# Designing a minibinder for mRNA interferase

The target is mRNA interferase: MTSAVDLIRRGDILLIEFGPARRAEADFVRPAVVITNNVANAGADAITVIPLTSNLSSVYAFQLLLPTERTGLNQDSKAQTELIGSVALTRVRQRLGHVPEDLMRELDSRIRLHLAL

The starting design is a 94-residue minibinder: PSEKERTRAAAIRTLQKMQRLLIVMIETLEHYHRGGDPREAARTIAAALGMLEMNLERAIALLKKLPGSNDPEIKAQQRAVVELAKRVIELANQ

Backbone model:
């Protein structure tokens, strides 16, 4: 873990505090996958992420199952592509894992489906 | 924190963004030299240079607000930017 200049890379799974800082939901903390390209991650104050949930009761076509053994997460999760959004880097709490390249290509496909690209 | 302390912190963060962008350029050039796609390398470098220009303009504006040009942390961050830029130039000339 390098000290002063740590890079966040596309595919990193980070623990992120979502929501406004002054409400009870501001302490809502969830894992999320970084989808912003590495130039943007390096140069901006915010990153774009897709939150994860362990609620697997329905996995829609634009979502993606992320197994524990492939990611380093403690539970099987799904990427909730419909919740794509920007977060300030100050909300990042912890590095949790990484999505391997083949699953990132699959996630790319799900993002394109959801966003009609 | 005072307005000057906030400005100082913002300047340091901006210089660190410049360092990260230069590292991405170094990695891009190293990949290109190992047989990476030249069009993808060119797009990545162009994007990184655009963000570098924006962050440089921001750093200049912030530093103008900070009299006393000998802050040792700011000088250290500036030196790191220069050293990384030299590395990019070396790789580009290979």
């Amino acid at each position: 873990m390098t000290s002063a200049v740590d890079l966040i890379r596309r595919g990193d799974i980070l623990l992120i505090e979502f929501g406004p800082a002054r409400r009870a939901e501001a302490d809502f903390v969830r894992p999320a996958v970084v989808i912003t390209n590495n130039v943007a991650n390096a140069g901006a104050d915010a990153i774009t992420v897709i939150p994860l949930t362990s609620n697997l009761s329905s996995v829609y076509a634009f979502q993606l199952l992320l197994p524990t053994e492939r990611t380093g997460l403690n539970q099987d999760s799904k990427a909730q592509t419909e919740l794509i959004g920007s977060v300030a880097l100050t909300r990042v709490r912890q590095r949790l894992g990484h999505v391997p390249e083949d699953l990132m290509r699959e996630l790319d496909s799900r993002i394109r489906l959801h966003l009609a690209l | 924190p005072s307005e000057k302390e906030r400005t100082r912190a913002a300047a340091i963060r901006t210089l660190q963004k410049m360092q990260r962008l230069l590292i991405v350029m170094i990695e891009t050039l190293e990949h290109y030299h190992r047989g990476g796609d030249p069009r993808e390398a060119a797009r990545t470098i162009a994007a990184a240079l655009g963000m570098l220009e924006m962050n440089l303009e921001r750093a200049i504006a912030l530093l103008k607000k900070l009299p006393g040009s000998n802050d040792p942390e700011i000088k250290a961050q500036q030196r790191a930017v220069v050293e990384l830029a030299k590395r990019v130039i070396e790789l580009a000339n290979q």

Every structure and binding effect here is predicted by computer rather than measured.

Trial 1. Q: Are the binder changes L21V and I23V, taken together, harmful or helpful? A: Neither, apparently; predicted binding is about the same, so the starting sequence remains the working design. In the binder's first helix, Leu21 rests against the target's Val39, Ala42 and Gly43, while the shorter valine reaches only Ala42. Binder position 23 meets target Leu7 with either side chain. Slightly smaller hydrophobic residues seem to be tolerated here.

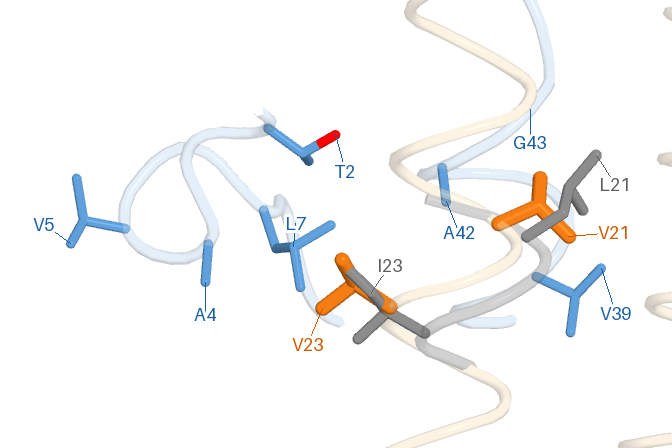
L21V and I23V near target Leu7, Val39, Ala42 and Gly43, with old side chains gray, new ones orange and target residues blue. Each close-up shows one of several predicted models, with close polar atoms joined by dashes; only those that persist from model to model count as bonds in the text.

Trial 2. Q: Would you keep the R20E variant or drop it? A: Drop it; predicted binding suffers. Arg20, in the binder's first helix, lies against target Val5 and Ala42 and hydrogen-bonds to the Ala42 backbone. With glutamate there, the binder cannot be placed reliably. Glutamate is shorter, oppositely charged and unable to donate a hydrogen bond to a backbone carbonyl, any of which could account for the loss.

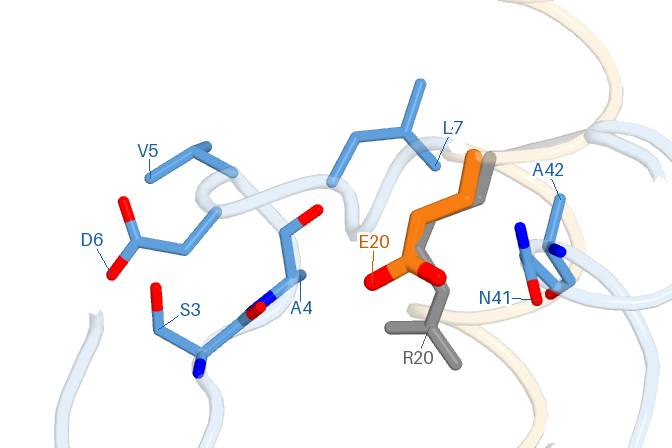
R20E beside target Val5, Asp6, Leu7 and Ala42.

Trial 3. Q: Compare the variant carrying E27D and A48R with the working design: which is predicted to bind more tightly? A: The working design. Its Glu27, in the first helix, forms a salt bridge with target Arg9, and its Ala48, in the second, sits against target Val39. The variant's position on the target is uncertain. Aspartate may be too short for the bridge, or arginine too bulky beside Val39, but this trial cannot separate the two.

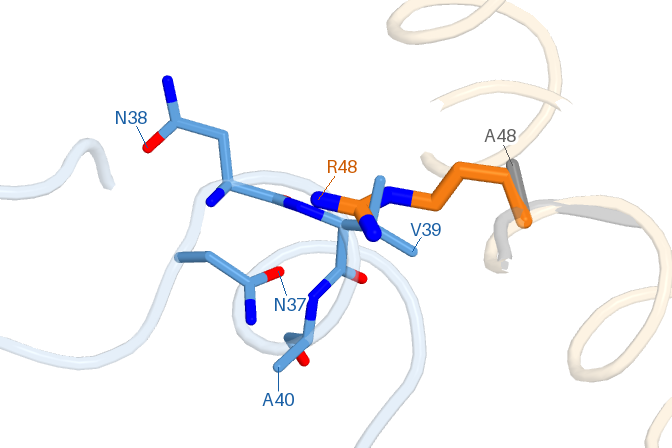
A48R near target Asn38 and Val39, with the variant laid onto the earlier design's pose.

Trial 4. Q: Is pairing Q16A with R58E harmful or helpful? A: Helpful, by the prediction, and both changes enter the working design. Neither position 16 in the binder's first helix nor position 58 in its second touches the target consistently, before or after. Elsewhere, binder Val24 gains a contact with target Leu7. Alanine favors helices and might steady the first one, though neither change can be credited alone.

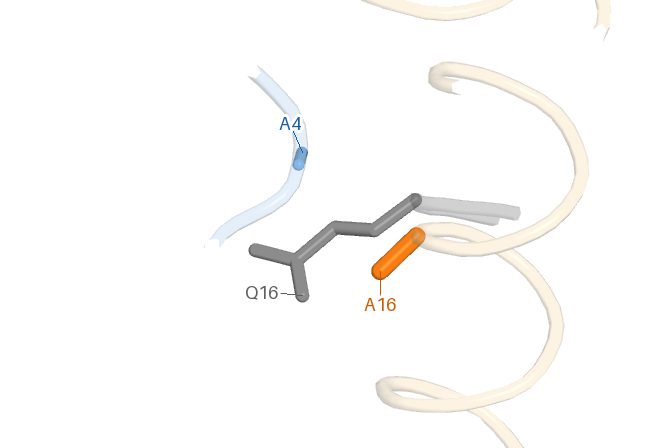
Q16A near target Ala4.

Trial 5. Q: Would you keep the R39E variant or drop it? A: Keep it; modelled binding improves, and it becomes the working design. Binder position 39, in the second helix, has no lasting contact with the target as either residue. Binder Lys17 even loses its packing against target Asp45, though their salt bridge remains, and binder Asn55 loses a hydrogen bond to the backbone of target Gly43. The contacts do not explain this gain.

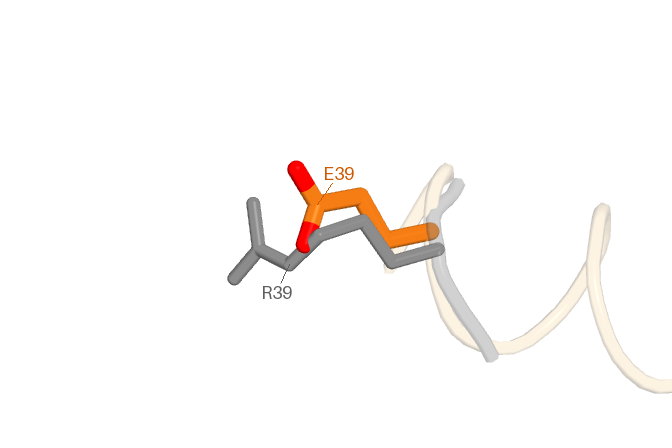
R39E on the binder, with no target residue close enough to be drawn.

Trial 6. Q: Which should bind more tightly, the variant with K17L and V24M or the working design? A: The working design, by a wide predicted margin. In its first helix, Lys17 leans on target Gly43 and pairs with the negative charge of target Asp45, while Val24 grazes target Leu7, Asn38, Val39 and Ala42. No dependable arrangement emerges for the variant. Leucine cannot form the salt bridge, which is a plausible cause, but the longer methionine could also crowd the interface.

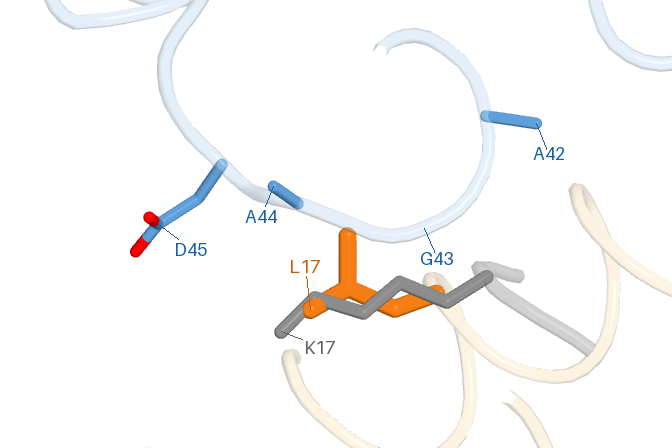
K17L near target Gly43 and Asp45.

Trial 7. Q: Are K17R and L21F together harmful or helpful? A: Neither, according to the prediction, so the working design stands. Binder Arg17 still meets target Gly43 but lacks the bridge to Asp45, and binder Phe21 covers target Val39, Ala42 and Gly43 as leucine does. The binder's Val24 gains contact with target Asn38, and its His31 gains a hydrogen bond to target Glu101. Meanwhile, its Ala48 and Met51 lose target Val39, and Met51 also loses Gly43. These shifts may cancel out, and the salt bridge appears dispensable in this setting.

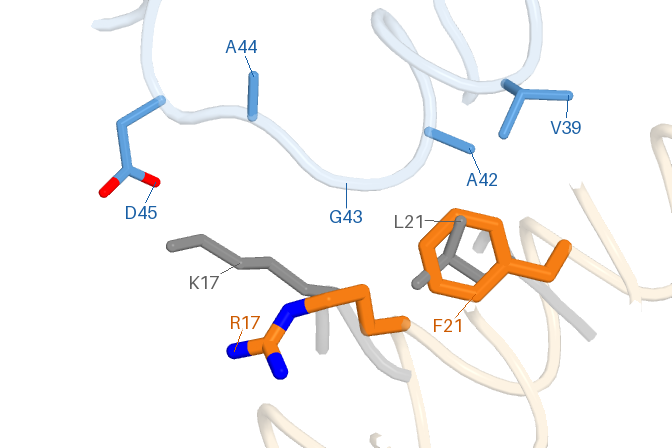
L21F and K17R near target Val39, Ala42, Gly43 and Asp45.

Trial 8. Q: Would you keep or drop the variant with Q19E and H31N? A: Drop it; computed binding weakens. Neither of these first-helix binder residues has a steady target contact beforehand. Afterward, Glu19 just brushes target Val5, and Asn31 still has no partner. Placing a charge beside a hydrophobic side chain may be costly, but so faint a contact is thin evidence.

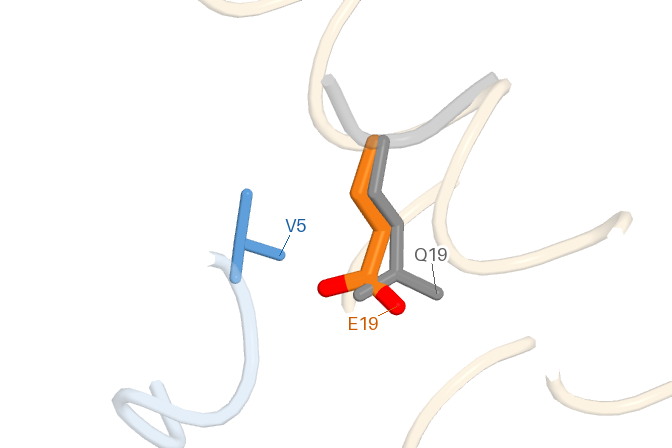
Q19E beside target Val5.

Trial 9. Q: Set the variant with K17E and L21D against the working design: which binds more tightly in the model? A: The working design does, by far, and the variant finds no convincing fit. Binder Glu17 would bring a negative charge toward target Asp45, where lysine makes a salt bridge. Binder Asp21 would put another on the nonpolar patch of target Val39, Ala42 and Gly43 that leucine covers. Both repulsion and the cost of burying a charge probably contribute.

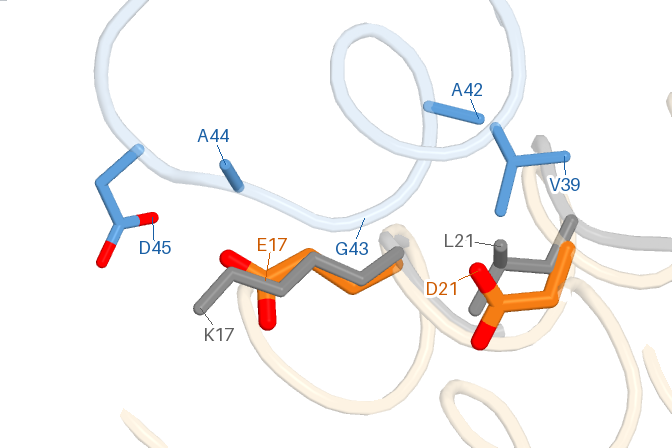
K17E and L21D near target Val39, Ala42, Gly43 and Asp45, with the variant overlaid on the earlier design's pose.

Trial 10. Q: Is combining E53R with Q77H harmful or helpful? A: Helpful, apparently; predicted binding improves, and both changes carry forward. Binder position 53, in the second helix, has no steady target contact either way. In the third helix, His77 lightly touches target Ala4, where glutamine has no regular partner, while binder Leu21 loses contact with target Val39. These small shifts leave the improvement unexplained.

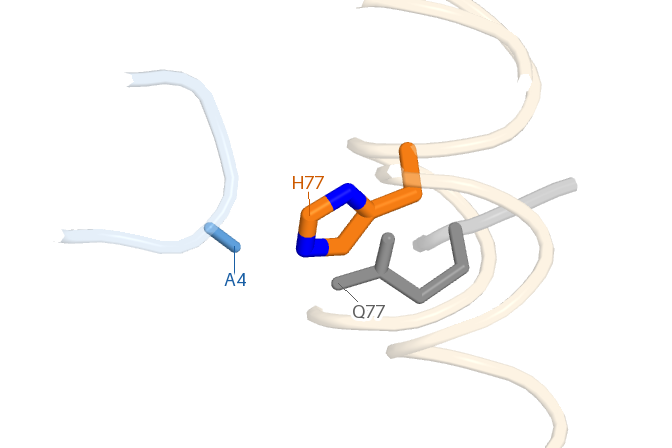
Q77H beside target Ala4.

Trial 11. Q: Would you keep or drop the variant with R20V and L21Y? A: Drop it; predicted binding falls sharply, and its placement is unclear. In the working design, Arg20 hydrogen-bonds to the backbones of target Ala4 and Ala42 and lies along Val5, Leu7 and Ala42, while binder Leu21 covers target Ala42 and Gly43. Valine has neither arginine's reach nor its side-chain donors. The earlier tolerance of Phe21 casts suspicion on R20V, although tyrosine's extra hydroxyl could carry its own penalty.

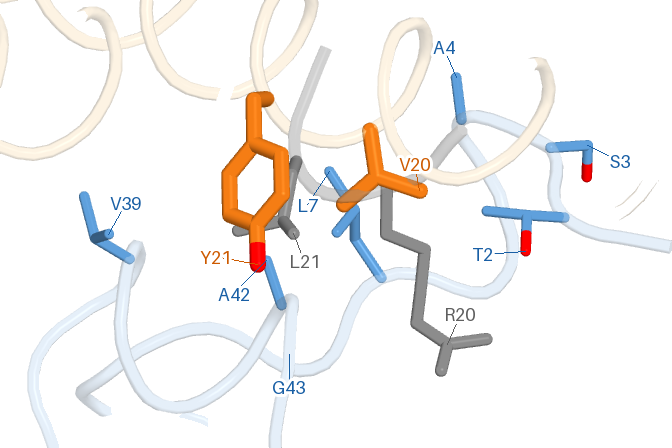
R20V and L21Y near target Ala4, Leu7, Ala42 and Gly43.

Trial 12. Q: Which is expected to bind more tightly, the working design or the variant with R20I and A48Q? A: The working design, by a large margin. Isoleucine at binder position 20 cannot make arginine's hydrogen bonds to target Ala4 and Ala42. At position 48, glutamine brings a larger, polar group where alanine fits against target Val39. Either could be disruptive, and the variant yields no trustworthy complex to inspect.

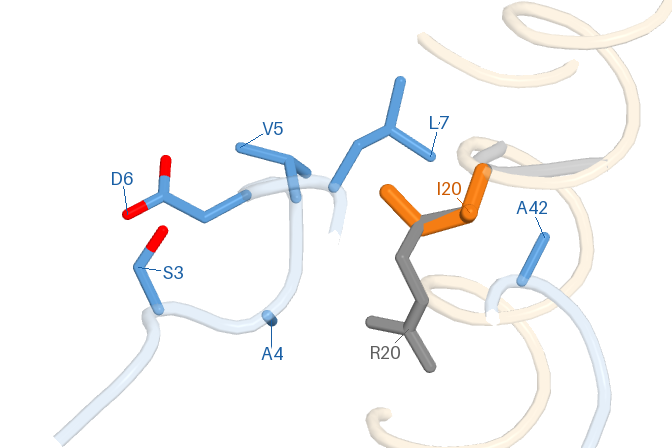
R20I near target Ala4, Val5, Leu7 and Ala42, with the variant placed in the earlier design's pose.

Trial 13. Q: Are N55H and E57K together harmful or helpful? A: Helpful, the model suggests, and both second-helix changes join the working design. Binder Asn55 only skims target Gly43, whereas His55 hydrogen-bonds to its backbone. Position 57 has no steady contact before or after. Binder Leu21 also regains target Val39, and binder Met51 picks up target Ala44. Glycine leaves its backbone accessible, making the hydrogen bond an appealing explanation, but N55H is not tested alone.

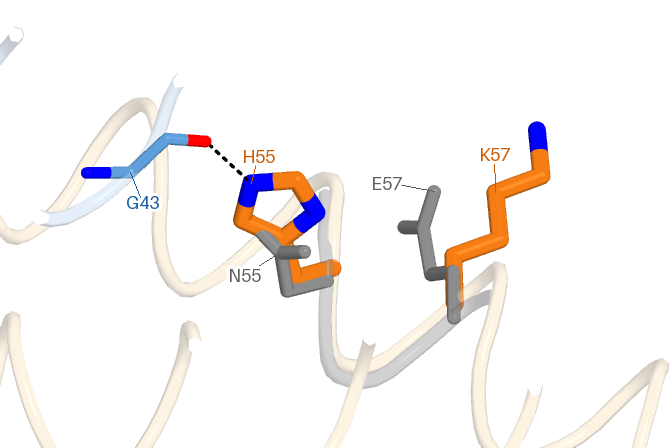
N55H and E57K, shown with target Gly43.

Trial 14. Q: Would you keep the L21M variant or drop it? A: Drop it; binding is predicted to suffer. Binder Met21 retains leucine's contacts with target Ala42 and Gly43 but loses Val39, while binder Val24 gains target Asn38. The missing Val39 contact is unlikely to be the whole story, since it also disappears in trials 1 and 10 without a net penalty. Methionine is more flexible than leucine, valine or phenylalanine, and may cost more to hold in place.

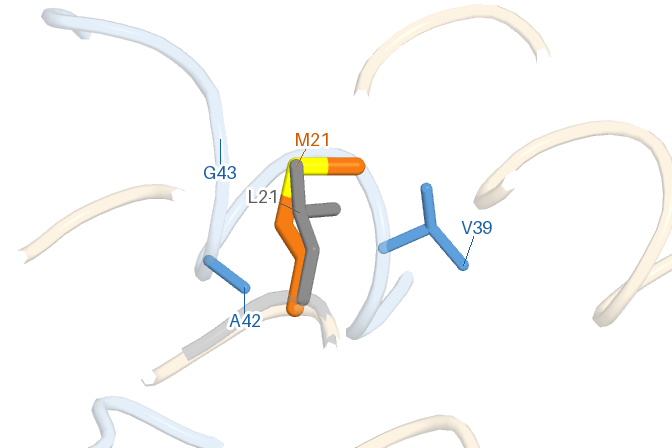
L21M beside target Val39, Ala42 and Gly43.

Trial 15. Q: Compare the variant carrying A47W and L84W with the working design: which has the tighter predicted binding? A: The working design does. Its Ala47, in the second helix, rests on target Val39; tryptophan keeps that contact and adds target Asn37. In the binder's third helix, Trp84 reaches target Met1, where leucine has no steady contact. The added contacts do not explain the decline, though such large rings may strain the binder's own packing.

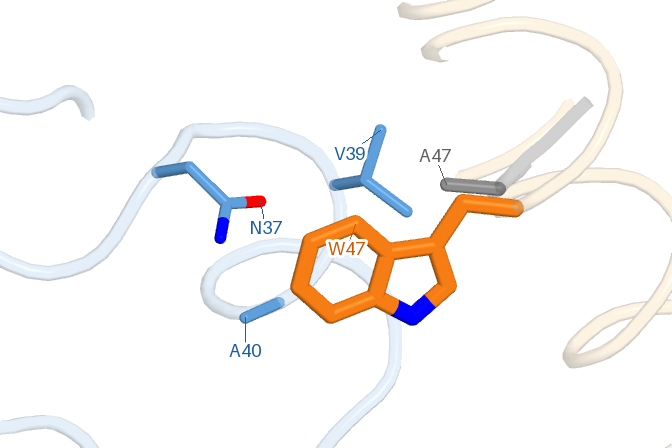
A47W near target Asn37, Val39 and Ala40.

Trial 16. Q: Is R20F together with A47W harmful or helpful? A: Very harmful, going by the prediction, which gives no reliable bound structure. Phenylalanine might cover target Val5 and Leu7, but it cannot replace binder Arg20's hydrogen bond to target Ala42. Binder Trp47 again adds bulk beside target Val39. Since A47W still allows a defined complex in trial 15, losing arginine is probably the larger problem.

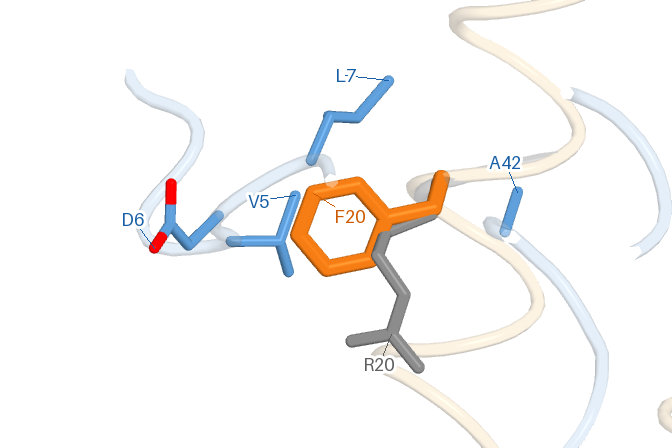
R20F near target Val5, Leu7 and Ala42, with the variant laid over the earlier design's pose.

Trial 17. Q: Would you keep the I23Y variant or drop it? A: Either way; predicted binding hardly shifts, and the working design retains isoleucine. Binder Ile23 sits against target Leu7, whereas Tyr23 lies on target Ser3 and Ala4 and hydrogen-bonds to the Thr2 backbone. Binder Gln19 also gains contact with Thr2. The variant seems to trade one foothold for another of similar value.

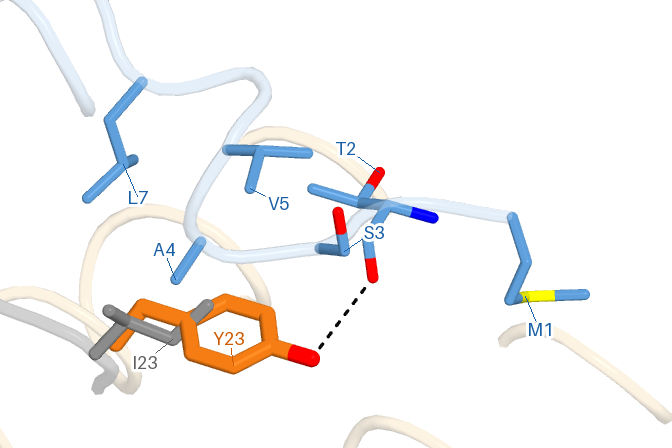
I23Y near target Thr2, Ser3, Ala4 and Leu7.

The best design overall comes from trial 13 and carries Q16A, R39E, E53R, N55H, E57K, R58E and Q77H. It is predicted to bind far better than the starting design, with a confidently modelled interface.

Its sequence is: PSEKERTRAAAIRTLAKMQRLLIVMIETLEHYHRGGDPEEAARTIAAALGMLRMHLKEAIALLKKLPGSNDPEIKAHQRAVVELAKRVIELANQ

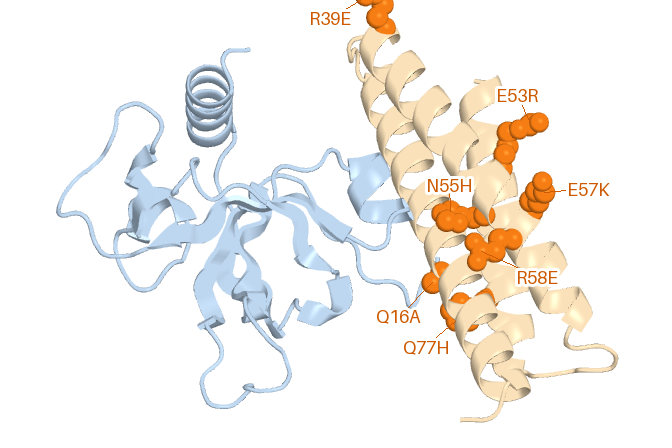
The final complex, with the target pale blue, the binder pale orange and side chains that differ from the start as orange spheres.

For this target, the predictions favor a first helix that mixes hydrophobic packing with long polar side chains. Binder Arg20 has the strongest case: it spans target Val5, Leu7 and Ala42 while bonding to the Ala42 backbone, and every variant lacking it fares worse. Binder Leu21 covers target Val39, Ala42 and Gly43, with valine and phenylalanine tolerated in paired changes. Binder Gln19 meets target Val5, and Ile23 meets target Leu7, though position 23 also accepts valine or tyrosine. The binder's Lys17 and Glu27 complement the charges of target Asp45 and Arg9.

On the binder's second helix, the predictions favor small alanines at 47 and 48 against target Val39, a hydrophobic Met51 across target Val39, Gly43 and Ala44, and His55 bonding to the Gly43 backbone. Positions without steady contacts are worth exploring too, since every improvement includes one, although the charge changes run in both directions. The predictions argue against replacing Arg20 or putting methionine at 21. With less certainty, because these changes come in pairs, they also disfavor acidic residues at 17, 19 or 21, leucine at 17, methionine at 24, a shorter acid at 27, and bulk at 47 or 48.